A proline on a β-strand, set among basic side chains, marks the binding site on this target, an integrase DNA-binding domain-containing protein from an unclassified Nitrosomonas. The structures and effects reported here were computed, not measured, and remain unverified.

Target sequence: MAREVKKLKAVQINSLPPGTHSNGGNLLLRVRESGSRSWVFRYKQNGRPIELGLGSTDDRTLAEARETANDMRRAIFHGQSPKEVLRIEKPSKTFSEYARECIRP

Starting binder, 90 residues: DVIEMDVDFDEKEYDEDIYYVLFEEIYKLADKVDLEVEETRFNFEKGDNLYFALRAIDEKTGKRKVFRVRFDKKERKLYMERADESVFNQ

Folding the sequences together gives this model.
């Protein structure tokens, strides 16, 4: 339980340079050269590395991203897929949510 | 249609974490072609190639697209091409 899970500060989110910045707790902030800033959840399944996009920092605050990551870690602890958190979670409008509504068969 | 991108990284810093370096590079490639990454995962290594699955939303159309991404270790290049969902089961 000595693992640090709150390395990022809210004041840093809009100023960190391009690259990947760990918060701990499987949560990353990825900043691209274009200036895009995205939350990422990184984990392994059966030894295979996986990254799940959690949306833009414009759509989800640091606090919200941490909450989602915490729920995802809890899901993994109970033997469940962290993707289930995204299926039942309803954040403020995101590009992914819009796209899913538009792709209905 | 294959989309390609050169990859540059510091071997010492990412020696055991090459998959995570490549995830970052995949995000760069996606950004260049207006894709919002939904999920990416490492699949397997075959010869000098590392294979990944990518699911993303095309920001221009809002439609979900699936890709196979291949990293050629010799060329240090990523190659991304359309694929079906089955790549996530490999």
């Amino acid at each position: 339980m000595a693992r640090e899970v709150k390395k990022l500060k809210a004041v840093q989110i809009n100023s960190l340079p391009p690259g990947t910045h760990s918060n701990g707790g499987n949560l990353l902030l990825r900043v691209r050269e274009s200036g895009s800033r995205s939350w990422v959840f990184r984990y392994k399944q059966n030894g295979r590395p996986i990254e799940l996009g959690l949306g833009s920092t414009d759509d989800r605050t640091l606090a919200e991203a941490r909450e989602t990551a915490n729920d995802m870690r809890r899901a993994i602890f109970h033997g469940q897929s962290p993707k289930e958190v995204l299926r039942i979670e309803k954040p403020s409008k995101t590009f992914s949510e819009y796209a899913r509504e538009c792709i209905r068969p | 249609d294959v989309i390609e991108m050169d990859v540059d990284f510091d071997e010492k810093e990412y020696d055991e974490d090459i998959y995570y370096v490549l995830f970052e590079e995949i995000y760069k490639l996606a950004d260049k072609v207006d894709l919002e990454v939904e999920e990416t995962r490492f699949n397997f290594e075959k010869g000098d190639n590392l294979y990944f699955a990518l699911r993303a939303i095309d920001e221009k159309t809002g439609k979900r697209k699936v890709f196979r991404v291949r990293f050629d270790k010799k060329e240090r290049k990523l190659y991304m091409e359309r694929a079906d969902e089955s790549v996530f089961n490999q």

In the starting model, the binder's second strand paired with the target strand running from P49 to G53. Its first helix laid Y19, Y20 and F23 against target P49 and reached toward target R30 and R32. Each design was built from and compared with the current lead, initially this starting binder.

## Design 1: Y20F/F23Y

Y20F/F23Y caused a large loss in predicted affinity. In the binder's first helix, Y20 had rested against target R42 and P49, and F23 against P49, I50 and E51. The swaps removed a hydroxyl from one ring and added one to the other. The variant could not be placed reliably on the target, and neither swap could be blamed individually.

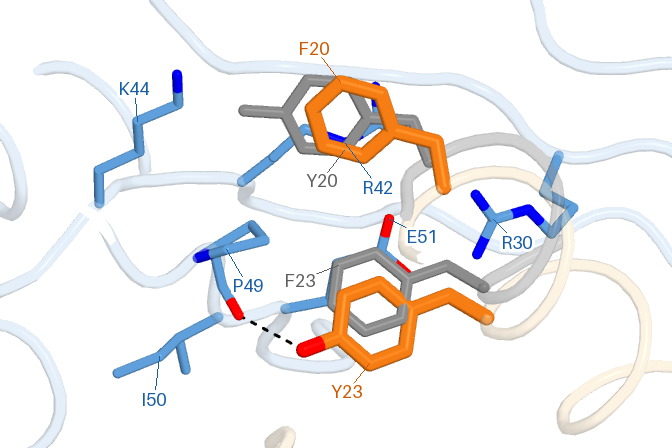
Y20F/F23Y near target R42, P49, I50 and E51, with old side chains in gray, new ones in orange and target residues in blue. Here and below, any dashes link polar atoms that lie close in one sampled model; a bond that most other predictions lack is treated as absent in the text.

## Design 2: F23A/T40R

Under F23A/T40R, the interface was predicted to become much weaker. Alanine removed the ring that had covered target P49 to E51. Arginine put a long, charged side chain where binder T40 had shared a backbone hydrogen bond with target E51. Lost packing or crowding could have been responsible, but no dependable complex emerged to distinguish them.

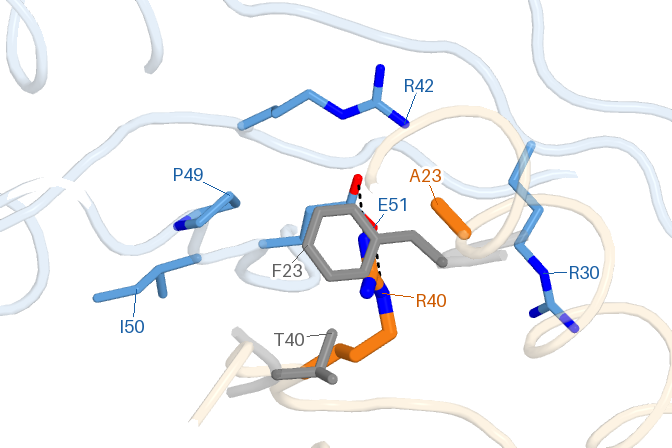
F23A/T40R with target R30, R42, P49, I50 and E51.

## Design 3: F23Y/D58Y

After F23Y/D58Y, the binder was expected to bind far more loosely, and its position became uncertain. Binder D58, in the third strand, had made no lasting contact with the target, whereas F23 had lain directly against the target strand. That made F23Y the more obvious suspect, although an effect of D58Y on the fold could not be excluded.

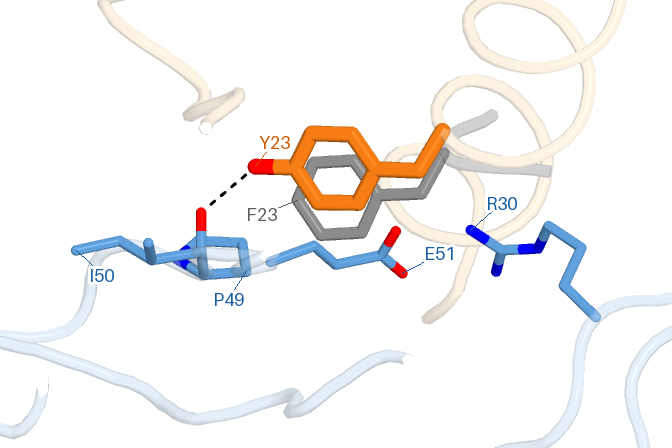
F23Y, one of this design's swaps, with target R30, P49, I50 and E51.

## Design 4: F23Y

Predicted affinity for the F23Y variant fell sharply. A single added hydroxyl was enough to leave the binding mode unresolved, so this swap could have accounted for designs 1 and 3. The space beside target P49, I50 and E51 apparently suited a plain phenyl ring. A buried hydroxyl needs both room and a hydrogen-bond partner to repay the loss of water.

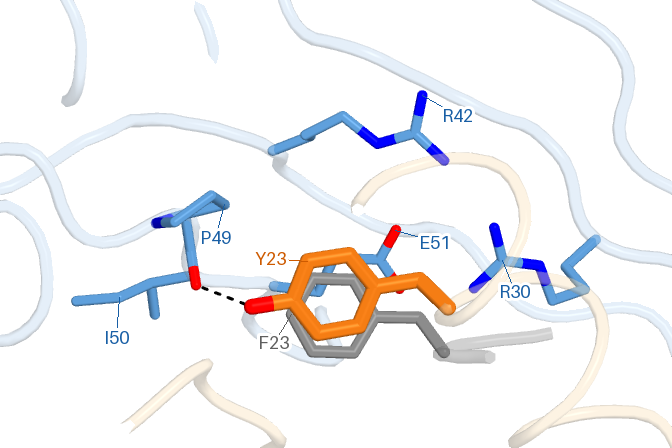
F23Y with target R30, R42, P49, I50 and E51.

## Design 5: F23E/Y27R

The computed result of F23E/Y27R was a large loss in affinity. Binder F23 had covered target P49 to E51, while Y27, a helical turn away, had touched R30, R32 and V40. No trustworthy arrangement was found for the variant. Besides removing both rings, the swaps presumably brought like charges together: glutamate near target E51, and arginine near the target's arginines.

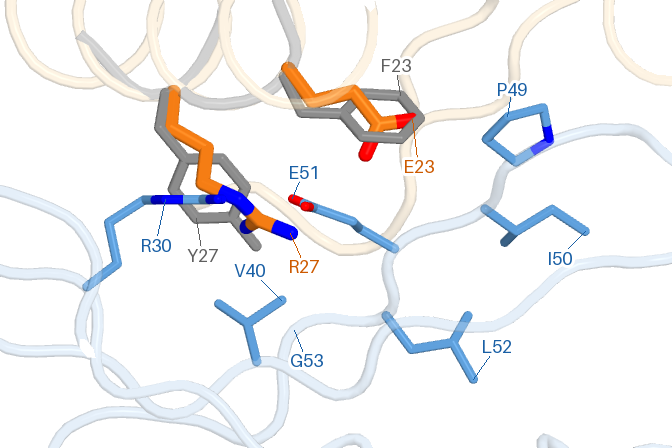
F23E/Y27R laid onto the earlier design's pose, with target R30, V40, P49, I50 and E51.

## Design 6: E36G

With E36G, the modelled interface became neither stronger nor weaker. Binder E36, in the second strand, had leaned on target F95, and glycine gave up that contact. Elsewhere, binder E24 gained a hydrogen bond to target T20. Either the F95 contact mattered little or the changes offset each other. The swap was not kept.

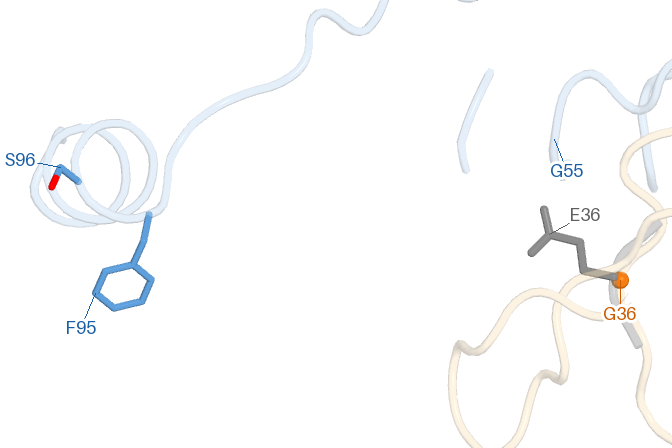
E36G with target G55, F95 and S96.

## Design 7: F23Y/F42L

After F23Y/F42L, predicted binding was much looser. Binder F42 had met target P49 through both its ring and a backbone hydrogen bond, and F23 had touched the same proline. The variant found no convincing placement. Because F23Y alone had done the same, this showed only that the smaller leucine did not rescue it.

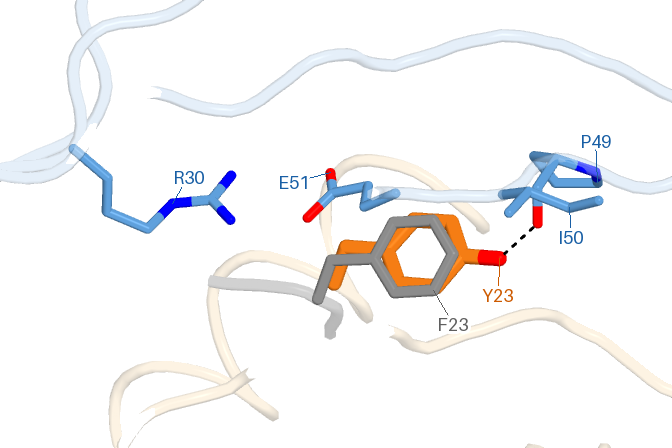
F23Y, one of this design's swaps, with target R30, P49, I50 and E51.

## Design 8: D31Q/F42Y

Predicted affinity for D31Q/F42Y stayed about the same. At binder position 31, in the first helix, glutamine still touched target R32 but lacked aspartate's hydrogen bond to S34. Y42 preserved the packing and backbone bond with target P49, suggesting room for a hydroxyl there. The binder shifted, and its Y27 left target V40. Neither swap was kept.

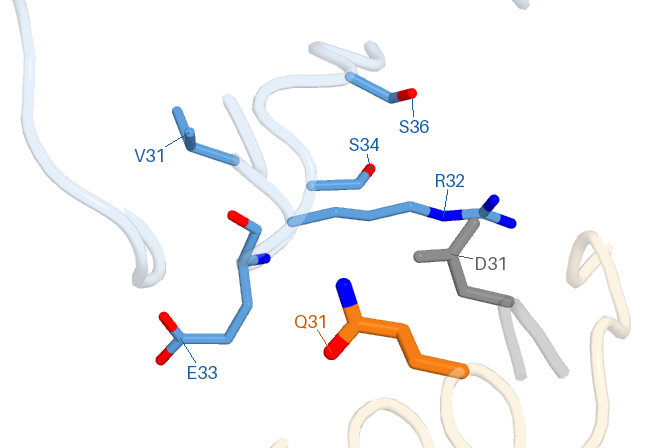
D31Q, one of this design's swaps, with target R32, E33, S34 and S36.

## Design 9: N43L

N43L made no real difference to computed affinity. Binder N43 had hydrogen-bonded to target R48 through its backbone, and leucine did likewise, which may explain the tolerance for such different chemistry. The bond from binder E24 to target T20 reappeared, again without a net benefit. The starting binder remained the current lead.

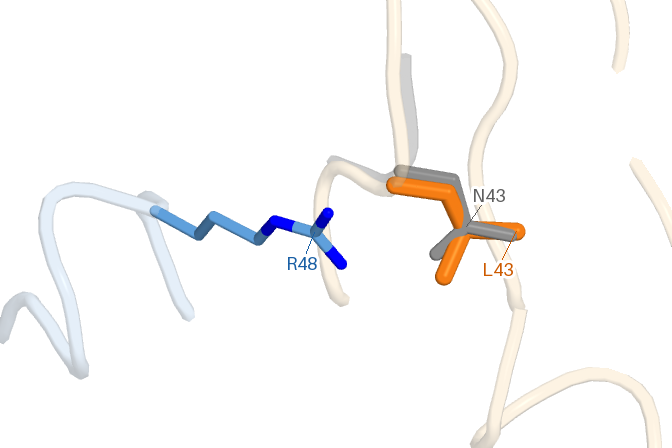
N43L with target R48.

## Design 10: E39H

Under E39H, the interface was expected to weaken. Binder E39, in the pairing strand, had lain against target L52 and formed a salt bridge with K83. Histidine retained the L52 contact but not the bridge. Since histidine is mostly neutral, the loss pointed to a need for negative charge opposite this lysine.

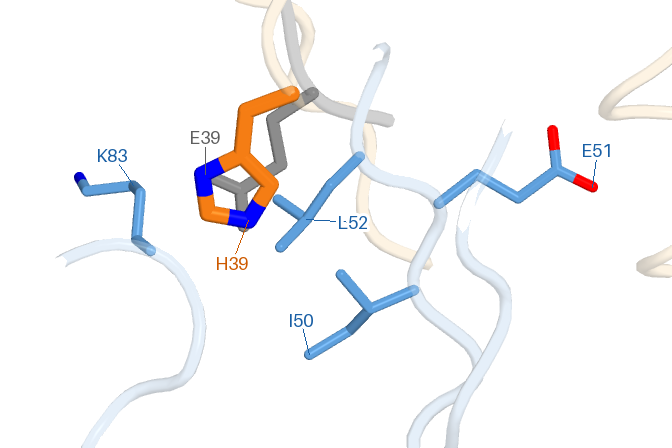
E39H with target I50, E51, L52 and K83.

## Design 11: E38D/E39D

After E38D/E39D, the binder was predicted to hold on far more loosely. Yet binder D38 kept the backbone bond to target G53, and D39 kept both the L52 contact and the K83 salt bridge. Only binder Y20's contact with target P49 disappeared. The contacts hardly explained so large a drop; adjacent aspartates, which favor β-structure poorly, may have destabilized the strand.

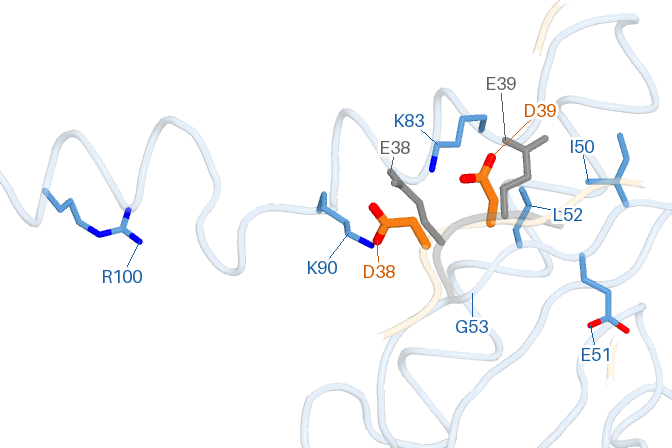
E38D/E39D with target L52, G53 and K83.

## Design 12: T40V/R41Q

Predicted affinity for T40V/R41Q went up, and this design became the current lead. Binder R41 had sat close to the like charges of target R48 and K83. Glutamine removed that apparent repulsion, stayed against I50 and hydrogen-bonded to R48. Binder V40, well suited to a strand, preserved the backbone bond with target E51.

Elsewhere, binder E24 bonded to target T20, and binder Y27 exchanged its contact with target V40 for a hydrogen bond to E51. Charge relief was a plausible cause of the gain, but the swaps were not tested separately.

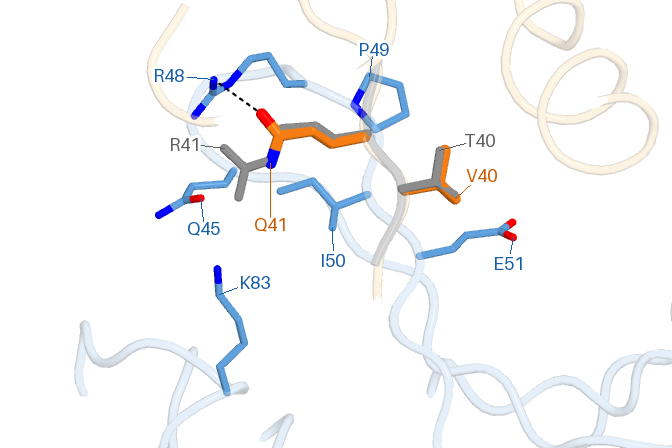
T40V/R41Q with target R48, I50, E51 and K83.

## Design 13: E38T

E38T brought a further gain in predicted affinity and joined T40V/R41Q in the current lead. Like glutamate, threonine bonded to target G53 through the backbone. Its β-branched side chain may have steadied the strand, fitting the poor result when aspartate was tried here. Elsewhere, binder D31 gained a salt bridge with target R30, while binder E39 lost a contact with I50.

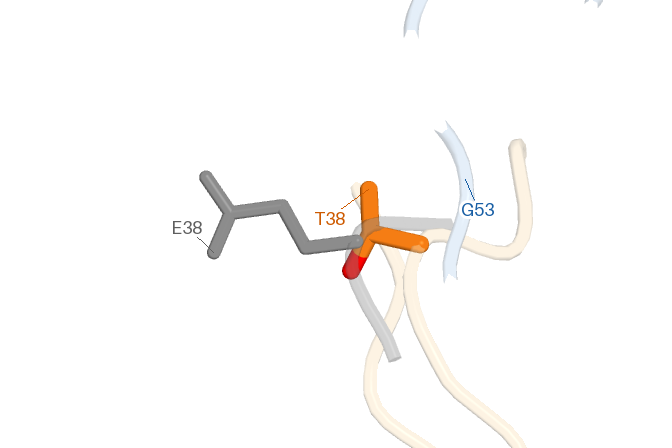
E38T with target G53.

## Design 14: D31E/E59K

With D31E/E59K, the predicted interface became weaker. In the current lead, binder D31 formed salt bridges with target R30 and R32, and E59, in a loop, also paired with R32. The longer E31 kept R32 and hydrogen-bonded to S34 and S36, but missed R30. K59 made no persistent contact, and binder Y27 lost its bond to target E51. Poorer charge pairing with the arginines was a likely cause.

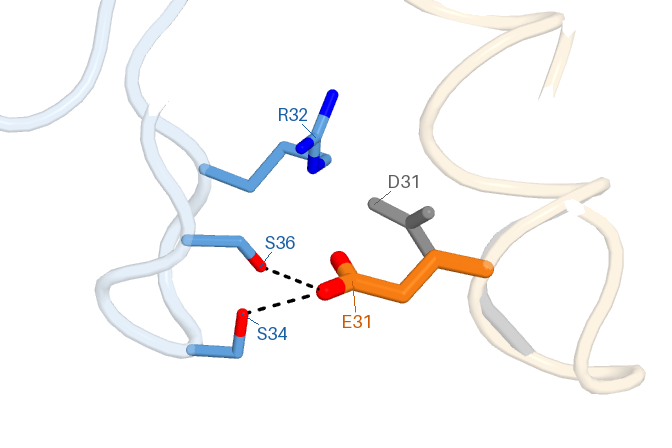
D31E with target R32, S34 and S36, the old binder laid onto the new pose.

## Design 15: F23Y

After F23Y was made in the current lead, the binder was predicted to bind more loosely, though this time it stayed in place. Tyrosine hydrogen-bonded to the backbone of target P49 and touched P49 and E51, but lost phenylalanine's contact with I50. Binder Q41 and F42 gained contacts with target R48. These additions apparently did not repay the altered packing and the cost of burying a hydroxyl.

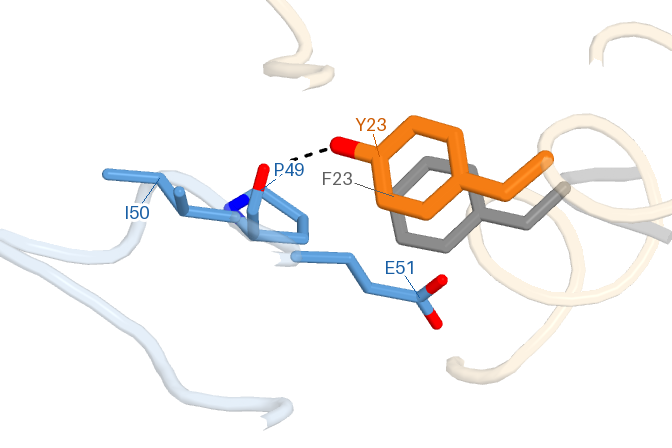
F23Y with target P49, I50 and E51.

## Design 16: E16Y/D31Q

Predicted affinity for E16Y/D31Q dropped steeply. Binder position 16, in a loop, had no stable target contact before or after. Q31 still touched target R32 but could not form salt bridges, and new hydrogen bonds from binder Q41 and F42 to target R48 did not compensate. D31Q may have been tolerated in design 8 because D31 in the starting binder had no such bridges to lose, although both designs included a second swap.

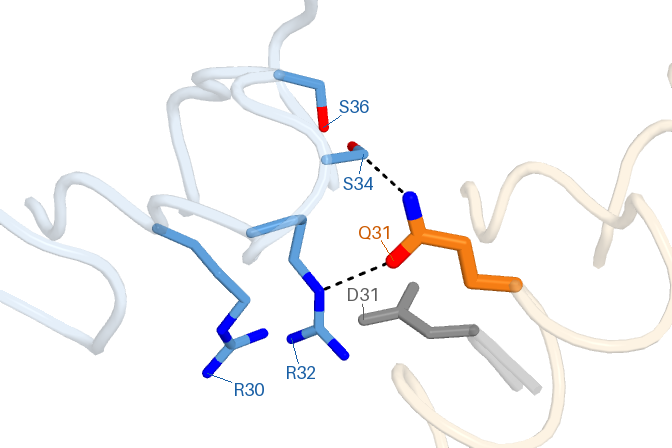
D31Q, one of this design's swaps, with target R30, R32, S34 and S36.

## Design 17: F23W/D31E

F23W/D31E led to a large loss in computed affinity. Binder W23 kept the contacts with target P49, I50 and E51 and extended to R42. E31 bridged to target R32 and bonded to the backbone of E33 and S34, but again missed R30. The bulkier ring may have strained the fit, though its effect could not be separated from that of the longer acid.

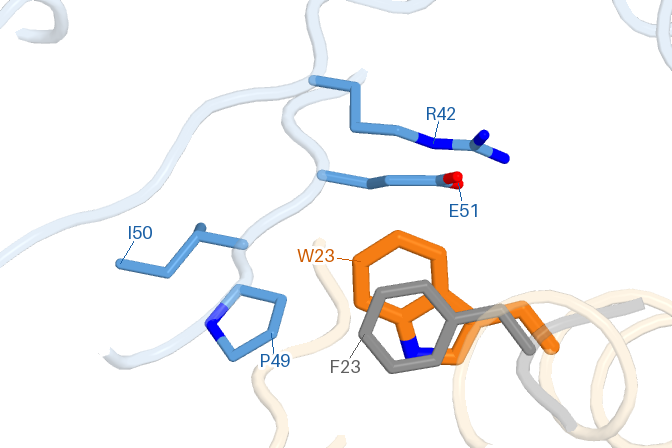
F23W, one of this design's swaps, with target R42, P49, I50 and E51.

## Design 18: D31V

Under D31V, the modelled interface became much weaker. Valine only grazed target R32, and aspartate's salt bridges with R30 and R32 were gone. Binder V40 gained a contact with target E51, to little apparent benefit. This single swap isolated position 31 and supported the inference that the current lead relied on a short acid there.

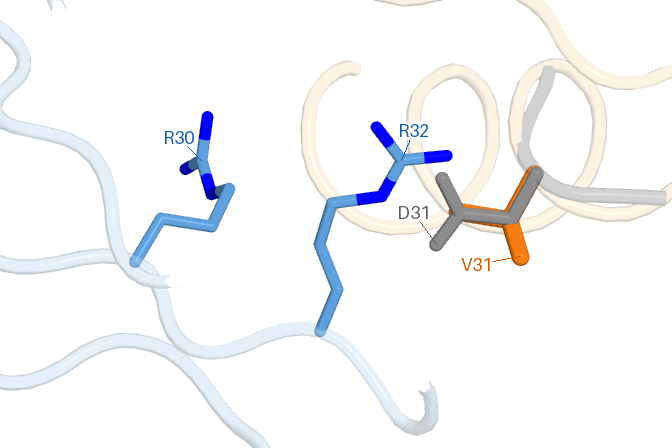
D31V with target R30 and R32.

## Design 19: Q41R/E59P

After Q41R/E59P, the binder was expected to bind much more loosely. Binder R41 still lay against target I50 but restored a positive charge beside R48, while P59 gave up the salt bridge with R32. Binder D31 also lost target R30, and Y27 its bond to E51. Renewed repulsion fitted design 12, but the lost acid or a stiffened loop could also have contributed.

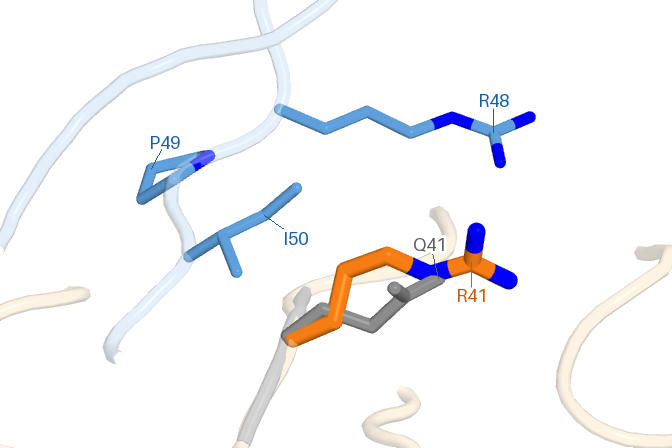
Q41R with target R48, P49 and I50, the old binder laid onto the new pose.

## The resulting binder

Design 13, carrying E38T/T40V/R41Q, was the best overall. It was predicted to bind far better than the starting binder, and its interface was modelled with confidence.

Final sequence: DVIEMDVDFDEKEYDEDIYYVLFEEIYKLADKVDLEVTEVQFNFEKGDNLYFALRAIDEKTGKRKVFRVRFDKKERKLYMERADESVFNQ

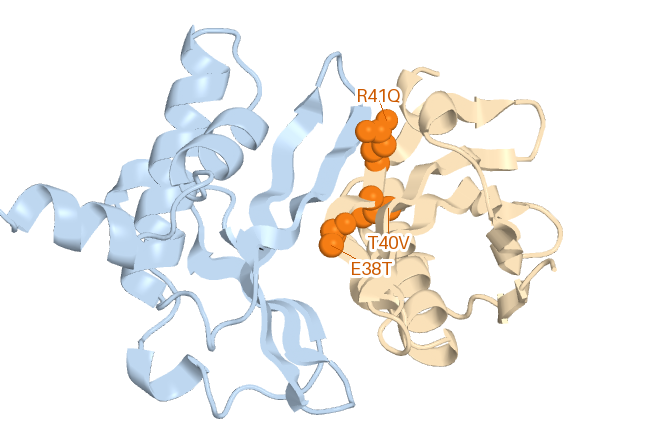
The whole final complex, with the target in pale blue, the binder in pale orange and side chains that differ from the start as orange spheres.

The predictions favored a binder strand paired with target P49, E51 and G53, with strand-forming residues such as T38 and V40. Aromatic binder residues Y19, Y20, F23 and F42 surrounded target P49, and Y27 lay against target R30 while bonding to E51. Position 23 did best as phenylalanine: tyrosine was unfavorable in both backgrounds, and every paired swap there also fared badly.

Around this core, the models favored acids facing the target's basic residues: a short aspartate at 31 for R30 and R32, glutamate at 39 for K83 and, less certainly, glutamate at 59 for R32. Neutral glutamine suited position 41, beside target R48, while positions 36 and 43 appeared tolerant. The predictions argued against positive charge at 41, removing or lengthening the acid at 31, and adjacent aspartates in the pairing strand.